# Side-chain swaps in a nanobody designed against an archaeal RNA methyltransferase

The target is a putative ribosomal RNA large subunit methyltransferase H from Thermoplasmata, or possibly one domain of it. The site spans several helices and their neighboring loops, mixing hydrophobic patches with polar and charged residues.

Target sequence: MKITIISLGKLKENYFKAAQEDYLRRIEKFVNIEIVECERILNLDRFDFVAVLDERGKQMSSLEFAEFIRKLEIEGKKVCFIIGGWSGLEENIRKRADGIISLSKFTFPYQLARMILLEQIYRAFTIIRGIDYHK

Starting nanobody: QLQLVESGGGLVQPGGSLRLSCAASGFTISDSIMAWVRQPHGKGLEYIATIFPVISFKYYSDSVKGRFTISRDNAKNTLYLQMNSLKPEDTAMYYCARLSFGSFGLQLYKGQGTQVTVSS

Backbone model:
Amino acid sequence: MKITIISLGKLKENYFKAAQEDYLRRIEKFVNIEIVECERILNLDRFDFVAVLDERGKQMSSLEFAEFIRKLEIEGKKVCFIIGGWSGLEENIRKRADGIISLSKFTFPYQLARMILLEQIYRAFTIIRGIDYHK
Amino acid sequence: QLQLVESGGGLVQPGGSLRLSCAASGFTISDSIMAWVRQPHGKGLEYIATIFPVISFKYYSDSVKGRFTISRDNAKNTLYLQMNSLKPEDTAMYYCARLSFGSFGLQLYKGQGTQVTVSS
């Protein structure tokens, strides 16, 4: 399994970048993970499953999100999460997406939303591996 | 039962300081994304500070960045907000909040709040 996060925005502050690196190092103990920052998505053909993060998507509990990740891991999927909102995507990218997932109906600043996603991915793997963290 | 009990609010002059406390019970704060949110009278909730589990990461809104500091004491299961250089526009009800993900997505469980009033 490999997880790629495609972000249509950059972290602007060094403390966000440092926190992102810390979560990535912890998640890398469970799964290959990368973050790609870009202004435009050119190609998604390398991915087996593409999920777009958007407030209008399916809301999941941490347990439901962990089960979603576990199924993709068992299947050996190359998974992509897109942060940048559904309506801002080009039509071909929207047609390629396999699902829309919502972290919250509550609006978060973009940089905070990325950090919340990283925390939820980490939490999902602690659930999958039976590590005493999600209670 | 999950409980969040805020304290430390009050009346303070502009430029003053206050320290808010939030005693948590029924869960471990170091395992959750914890936040301070505020609500000025007659307005919506404003998200002001967050502390993440696992890593040493804190987020602040632009309105409070550089003036407020979120912290926690894991041994006391208590969240703090140090508020410095207070301004009249900081007048609000302040809530401690736990961010959790339930079947309806992210839920913001908050306490009853503590009033902060900044007035000359």
């Amino acid at each position: 399994m490999k997880i790629t996060i495609i972000s249509l925005g950059k972290l602007k502050e060094n403390y966000f970048k440092a926190a992102q690196e810390d979560y990535l190092r912890r998640i890398e103990k469970f799964v290959n993970i990368e973050i790609v920052e870009c202004e435009r998505i050119l190609n998604l053909d390398r991915f087996d499953f593409v999920a777009v993060l958007d407030e209008r998507g399916k809301q999941m509990s941490s347990l439901e999100f962990a089960e979603f990740i576990r199924k993709l891991e068992i299947e050996g999927k190359k998974v992509c999460f897109i942060i940048g909102g559904w309506s801002g995507l080009e039509e071909n990218i929207r047609k390629r997406a396999d699902g829309i997932i919502s972290l919250s109906k509550f609006t978060f600043p973009y940089q905070l939303a990325r950090m919340i996603l990283l925390e939820q991915i980490y939490r999902a793997f602690t659930i999958i591996r039976g590590i005493d963290y999600h209670k | 039962q999950l409980q969040l009990v805020e304290s430390g609010g009050g009346l303070v002059q502009p430029g003053g300081s206050l320290r808010l406390s939030c005693a948590a019970s029924g869960f471990t704060i170091s395992d959750s994304i914890m936040a301070w949110v505020r609500q000025p009278h007659g307005k919506g909730l404003e998200y002001i500070a967050t502390i993440f589990p696992v890593i040493s990461f804190k987020y602040y809104s632009d309105s409070v960045k550089g003036r407020f500091t979120i912290s926690r004491d894991n041994a006391k299961n208590t969240l703090y907000l140090q508020m410095n250089s207070l301004k009249p526009e900081d007048t609000a009800m302040y809530y401690c909040a736990r961010l959790s993900f339930g079947s309806f997505g992210l839920q913001l469980y908050k306490g009853q709040g503590t009033q902060v009033t900044v007035s000359s």

Numbering is sequential along each chain and follows no antibody scheme. At the start, the binder's CDR1 loop lies near the target's C-terminus, and CDR2 covers a helical face that includes target F16, Y23 and M115. CDR3 reaches the target loops around S61 and L103. Structures and outcomes are computed, not measured, with each effect reflecting how a model rates the predicted interface.

1. The first mutant combines Y59->R, at the end of CDR2, with S103->Y in CDR3, and is far less likely to bind than the start, by the model. Binder Y59 rests against target F16 and L112, while binder S103 only grazes target Q59, S61 and E64. A charged arginine plausibly suits that hydrophobic patch poorly, but the model cannot place the mutant reliably, and neither swap can be blamed alone.

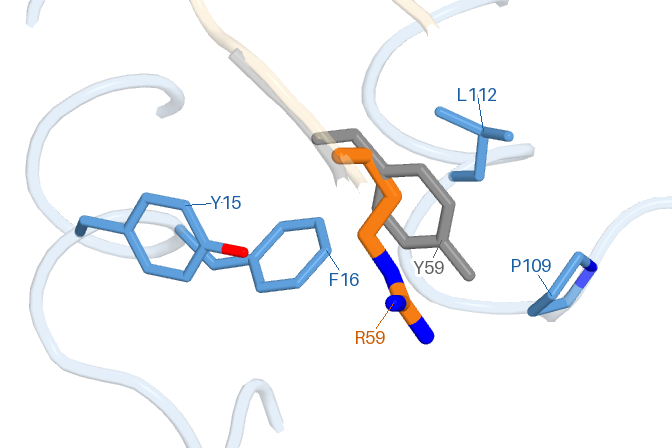
Y59->R is shown with target Y15, F16, P109 and L112, the old side chain in gray, the new in orange and target residues in blue. Throughout, dashed lines are the polar contacts of just the one model drawn; the text counts only contacts that most of the models share.

2. With P53->S in CDR2 and G102->S in CDR3, the prediction is about level with the start. Binder P53 lies against target E119 and Y133, and its backbone hydrogen-bonds to target Y23. Serine instead bonds to Y133, while binder V54 gains contact with target Y23 and a backbone hydrogen bond to target R26. Binder S102 keeps glycine's backbone bond to target S61. Gains may offset losses, and neither swap is kept.

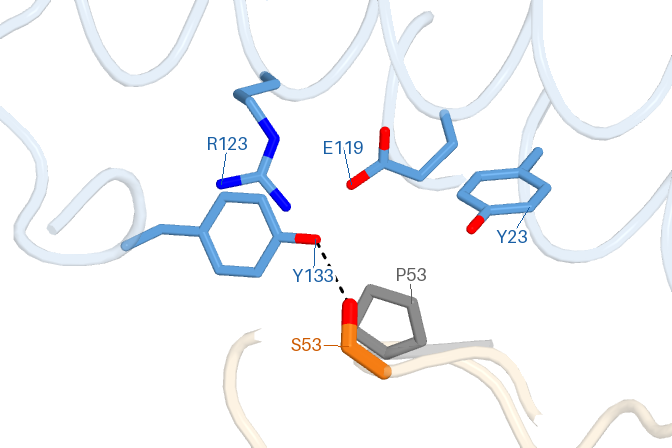
P53->S is shown with target Y23, E119, R123 and Y133.

3. P53->W alone underperforms the start in silico. Tryptophan still touches target Y133 but loses proline's contacts with target Y23 and E119. Binder D31 also loses its backbone bond to target R123, and binder F52 its contact with E119, suggesting that the bulky ring unsettles its neighbors.

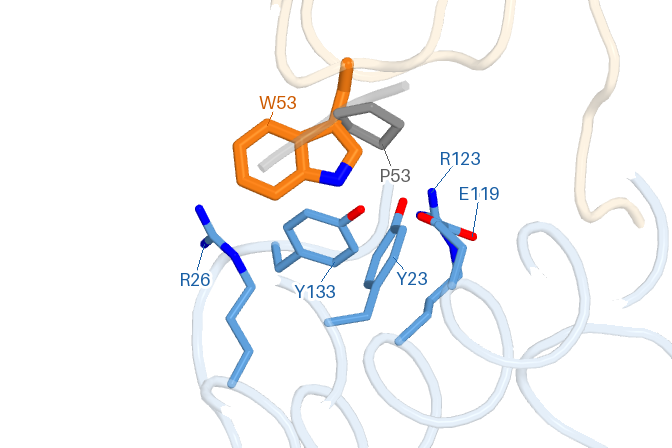
P53->W is shown with target Y23, R26, E119, R123 and Y133.

4. The CDR2 swap F57->L comes out behind the start in the prediction. Leucine meets the same target residues as phenylalanine, Y15, F16, A19 and M115, although a larger, flat ring may fit this partly aromatic patch better. Farther off, binder F101 loses its backbone bond to target S62 and its contact with target I116, so the cause may not be local.

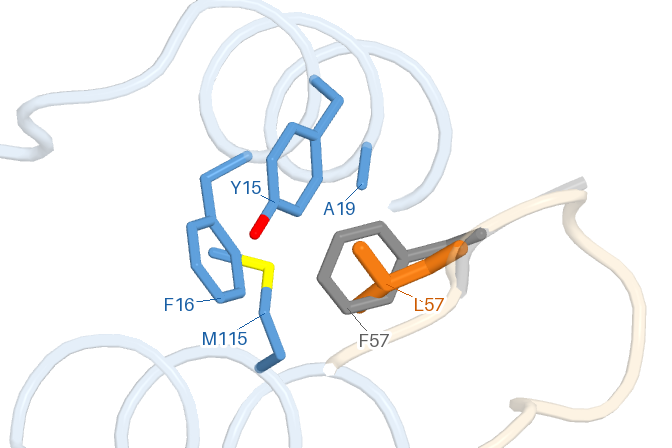
F57->L is shown with target Y15, F16, A19 and M115.

5. Pairing P53->M with G102->T leaves the prediction essentially unchanged. Of proline's partners, methionine retains only target Y133, and threonine brushes target S61 without glycine's backbone bond. New contacts, including binder Y47 with target P109 and binder T50 with target L112, may compensate. The start remains the best design so far.

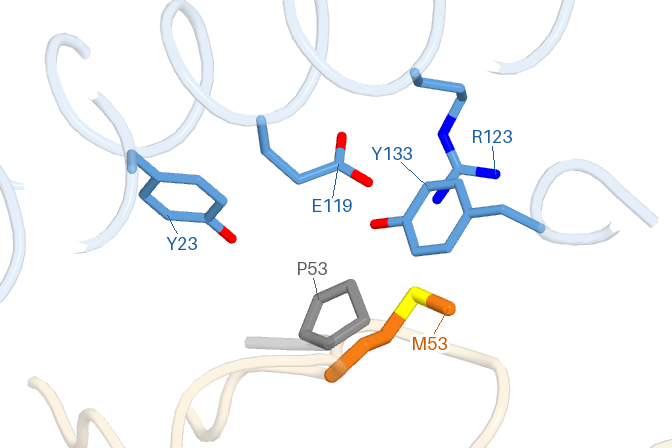
P53->M is shown with target Y23, E119, R123 and Y133.

6. S100->G, in CDR3, outperforms the start in silico and becomes the best design so far. Serine has no steady target contact, whereas glycine lightly touches target L103, I116 and Q120. Binder T50 gains target L112, while binder F101 loses target I116, and the backbone bonds from binder F101 and G102 to the backbone of target S62 and S61 disappear. Removing the side chain may let the loop settle differently, since the G102 backbone now pairs with target M60.

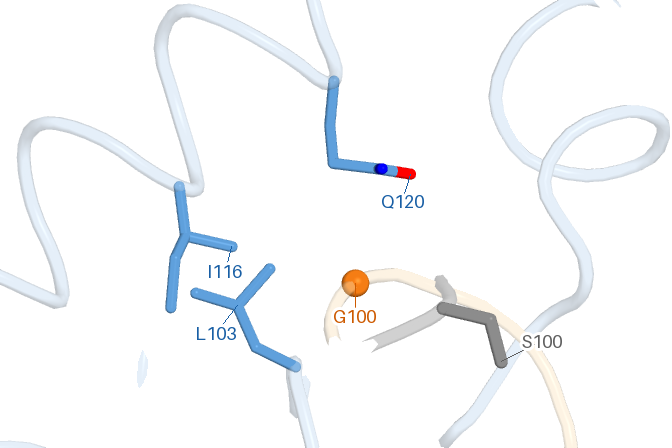
S100->G is shown with target L103, I116 and Q120, with the old binder overlaid on the new pose.

7. Added to that design, G102->D is less likely to bind, by the model. The backbone bond at this position moves from target M60 to S61, and binder S103 gains a hydrogen bond to target E64. Binder T50 and L99, however, lose target L112 and F108, respectively. That lost hydrophobic packing may outweigh the gains.

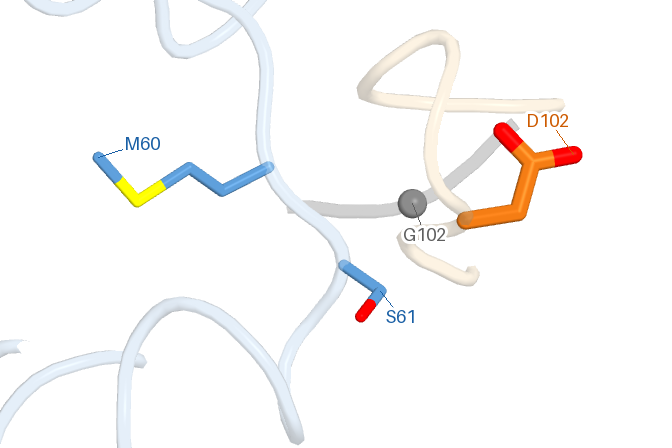
G102->D is shown with target M60 and S61.

8. In CDR2, I55->P performs about as well in silico as the best design so far. Isoleucine spans target A19, D22, Y23 and R26 along one helix, while proline reaches only D22 and Y23. The backbone bond to target Y23 passes from binder P53 to V54. The smaller footprint appears tolerable, but the swap is not kept.

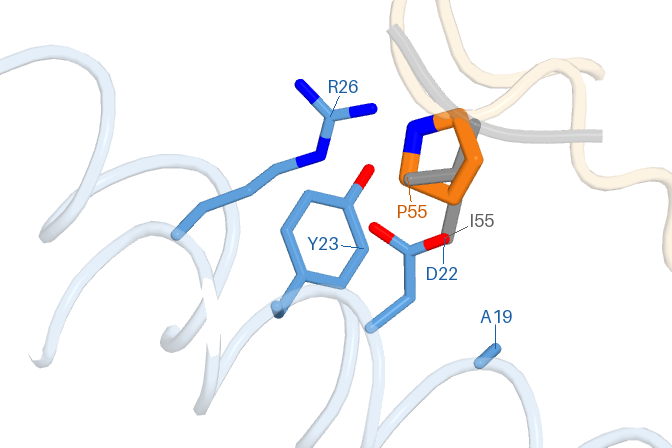
I55->P is shown with target A19, D22, Y23 and R26.

9. The CDR1 swap D31->S comes out ahead in the prediction and is carried forward with S100->G. Serine preserves aspartate's backbone bond to target R123, and also rests against target Y133 and hydrogen-bonds to its backbone. Nearby, binder T28 gains packing and a backbone-to-backbone bond with target K135. A small, neutral hydroxyl side chain may let CDR1 sit closer to the target's C-terminal tail.

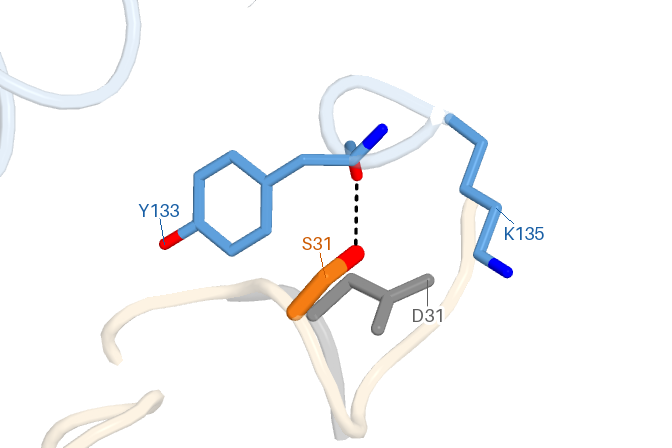
D31->S is shown with target Y133 and K135.

10. A mutant carrying V54->Q in CDR2 and S103->V in CDR3 underperforms the best design so far in silico. Binder V54 nestles among target R26, Y122 and Y133; glutamine hydrogen-bonds to R26 and keeps Y133 but loses Y122. Binder position 103 makes only glancing contact with either side chain. The CDR1 bonds to the backbone of target Y133 and K135 also vanish, which may contribute, though the effects of the swaps cannot be separated.

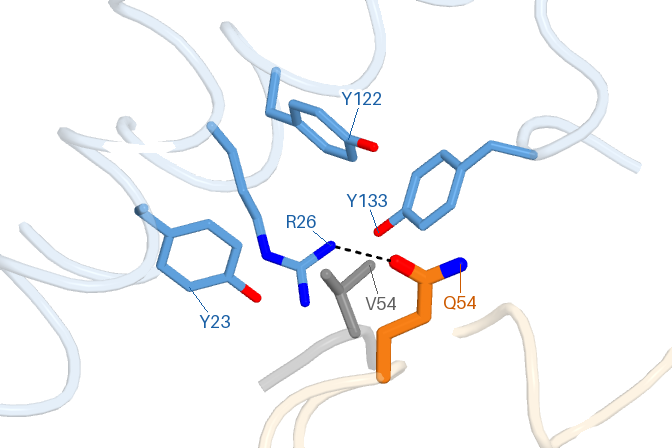
V54->Q is shown with target Y23, R26, Y122 and Y133.

11. Together, T28->V in CDR1 and G102->D come out behind in the prediction. Valine resembles threonine in shape but lacks its hydroxyl, and it loses both the packing and the backbone bond with target K135. Aspartate again shifts a backbone bond from target M60 to S61, and binder F101 loses M60. Because G102->D also falls behind alone in mutant 7, the cost of T28->V is uncertain.

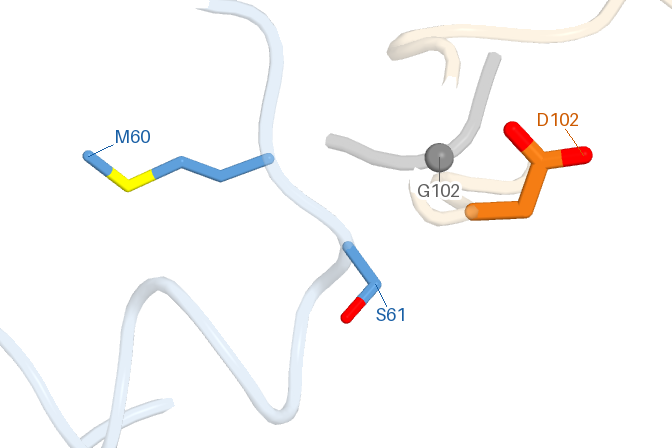
G102->D is shown with target M60 and S61.

12. G105->S, in CDR3, makes no clear difference to the prediction and is not kept. Neither glycine nor serine touches the target steadily, and renewed contact between binder F52 and target E119 brings no evident benefit.

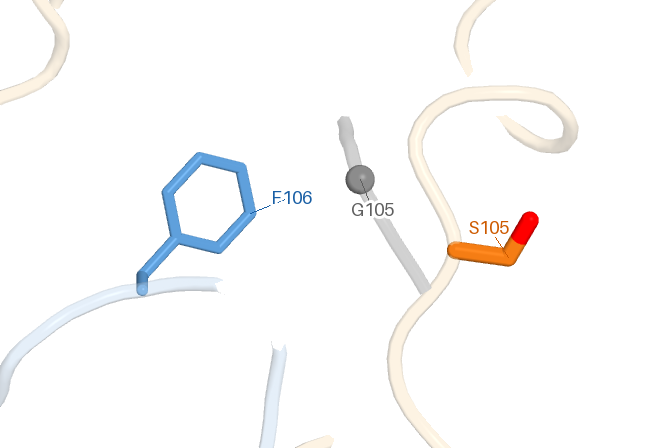
G105->S is shown with target F106.

13. Combining I55->P with the CDR3 swap F101->W makes the design less likely to bind, by the model. Proline shrinks the helix contact as before. Binder F101 sits among target M60, F65, I101, S102, L103 and Q120. Tryptophan keeps most of these and adds target S61 and S62, but loses F65 and the backbone bonds to S62 and Q120. CDR1 also loses bonds to the target's tail. Since I55->P alone is neutral on an earlier design, the larger ring is the likelier cause, although it is not tested alone.

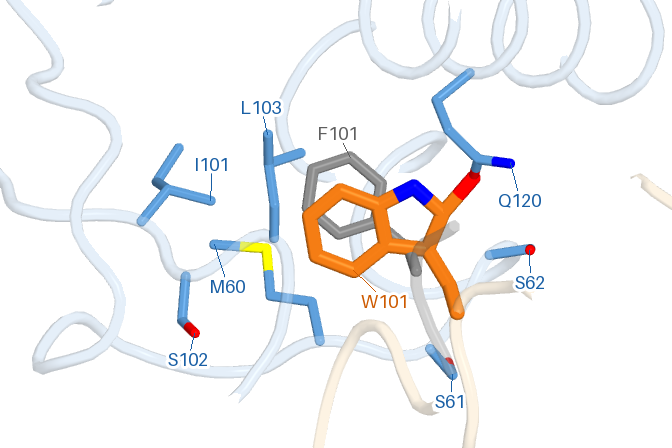
F101->W is shown with target M60, S61, S62, I101, S102, L103 and Q120.

14. G100->V underperforms the best design so far in silico. Glycine's light contact with target L103, I116 and Q120 disappears, and valine finds no steady partner. Binder I33 and L45 lose target I116 and F106, respectively, and binder T28 loses its bond to target K135. A branched side chain may reshape CDR3 enough to shift the whole binder.

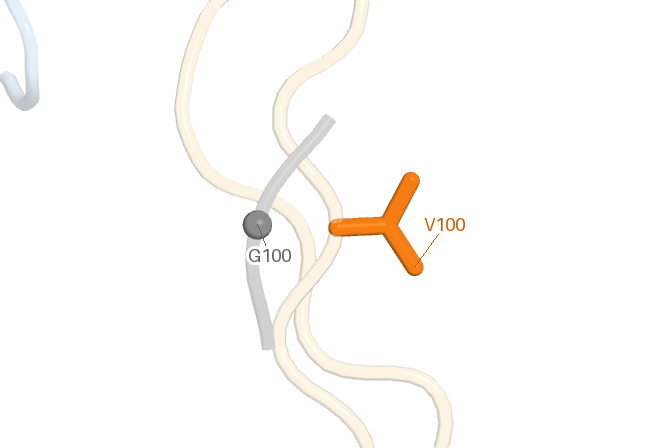
G100->V is shown with the old binder overlaid on the new pose and no target residue near enough to draw.

15. With G102->D and G105->L together, the design is more likely to bind, by the model, and both swaps are kept. In place of glycine's backbone bond to target M60, aspartate lies against target S62 and hydrogen-bonds to its backbone and side chain. Leucine gives the previously unengaged binder position 105 a hydrophobic contact with target F106. G102->D falls behind in mutants 7 and 11, so leucine may supply the gain or help position the aspartate, but no mutant isolates it.

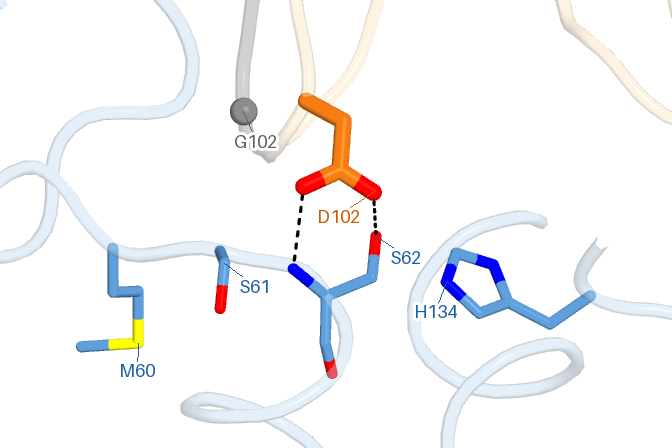
G102->D is shown with target M60, S61, S62 and H134.

16. On this new background, G100->A comes out far behind in the prediction. Alanine loses glycine's light contact with target L103, I116 and Q120. Binder F101 and L45 lose target M60 and F106, respectively, and the bond from binder T28 to target K135 breaks. Serine, valine and alanine all trail glycine, suggesting that the loop needs either the close approach or the backbone angles that glycine permits.

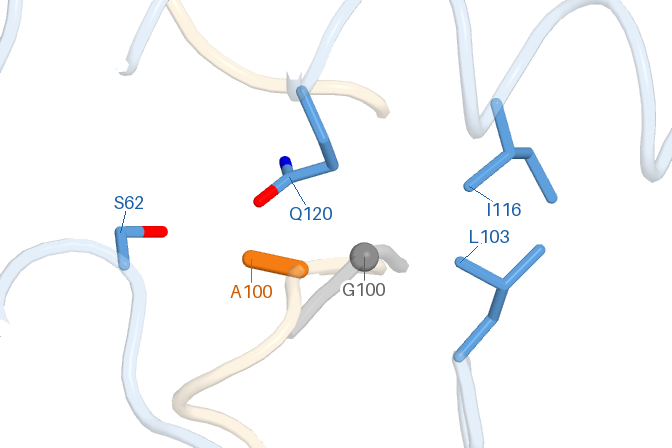
G100->A is shown with target S62, L103, I116 and Q120.

17. D102->Y underperforms the best design so far in silico by a wide margin. Tyrosine gives up aspartate's hydrogen bonds to target S62 and only skims target M60, S61, S62 and H134. With binder L105 present, a short hydrogen-bond acceptor appears to suit this polar spot much better than a large ring.

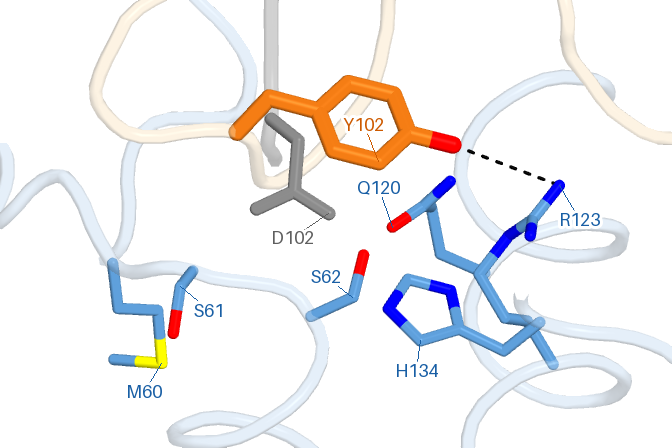
D102->Y is shown with target M60, S61, S62, Q120, R123 and H134.

The best design overall is mutant 15, which carries D31->S, S100->G, G102->D and G105->L. It comes out far ahead of the start in the prediction, and its interface is modelled with confidence.

Final nanobody: QLQLVESGGGLVQPGGSLRLSCAASGFTISSSIMAWVRQPHGKGLEYIATIFPVISFKYYSDSVKGRFTISRDNAKNTLYLQMNSLKPEDTAMYYCARLGFDSFLLQLYKGQGTQVTVSS

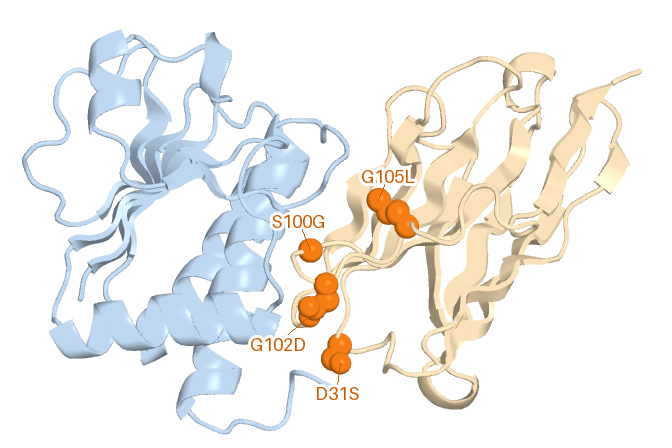
The whole final complex is shown with the target in pale blue, the binder in pale orange and side chains that differ from the start as orange spheres.

Against this target, the predictions favor a hydrophobic CDR2 surface, with binder F52, P53, V54, I55, F57 and Y59 covering the helices around target F16, Y23, L112 and M115. Phenylalanine is preferred to leucine at binder position 57, while 53 and 55 tolerate some variation. In CDR1, they favor serine at 31, which joins binder T28 in engaging the backbone of target Y133 and K135.

In CDR3, the favored arrangement is glycine at 100, phenylalanine at 101 among target M60, F65 and L103, and aspartate at 102 bonded to target S62, accompanied by leucine at 105 against target F106. The predictions argue against even a small side chain at binder position 100, tryptophan at 53, tyrosine at 102, and aspartate at 102 without that leucine. Y59->R, V54->Q, T28->V and F101->W also warrant caution, although each is seen only alongside another swap.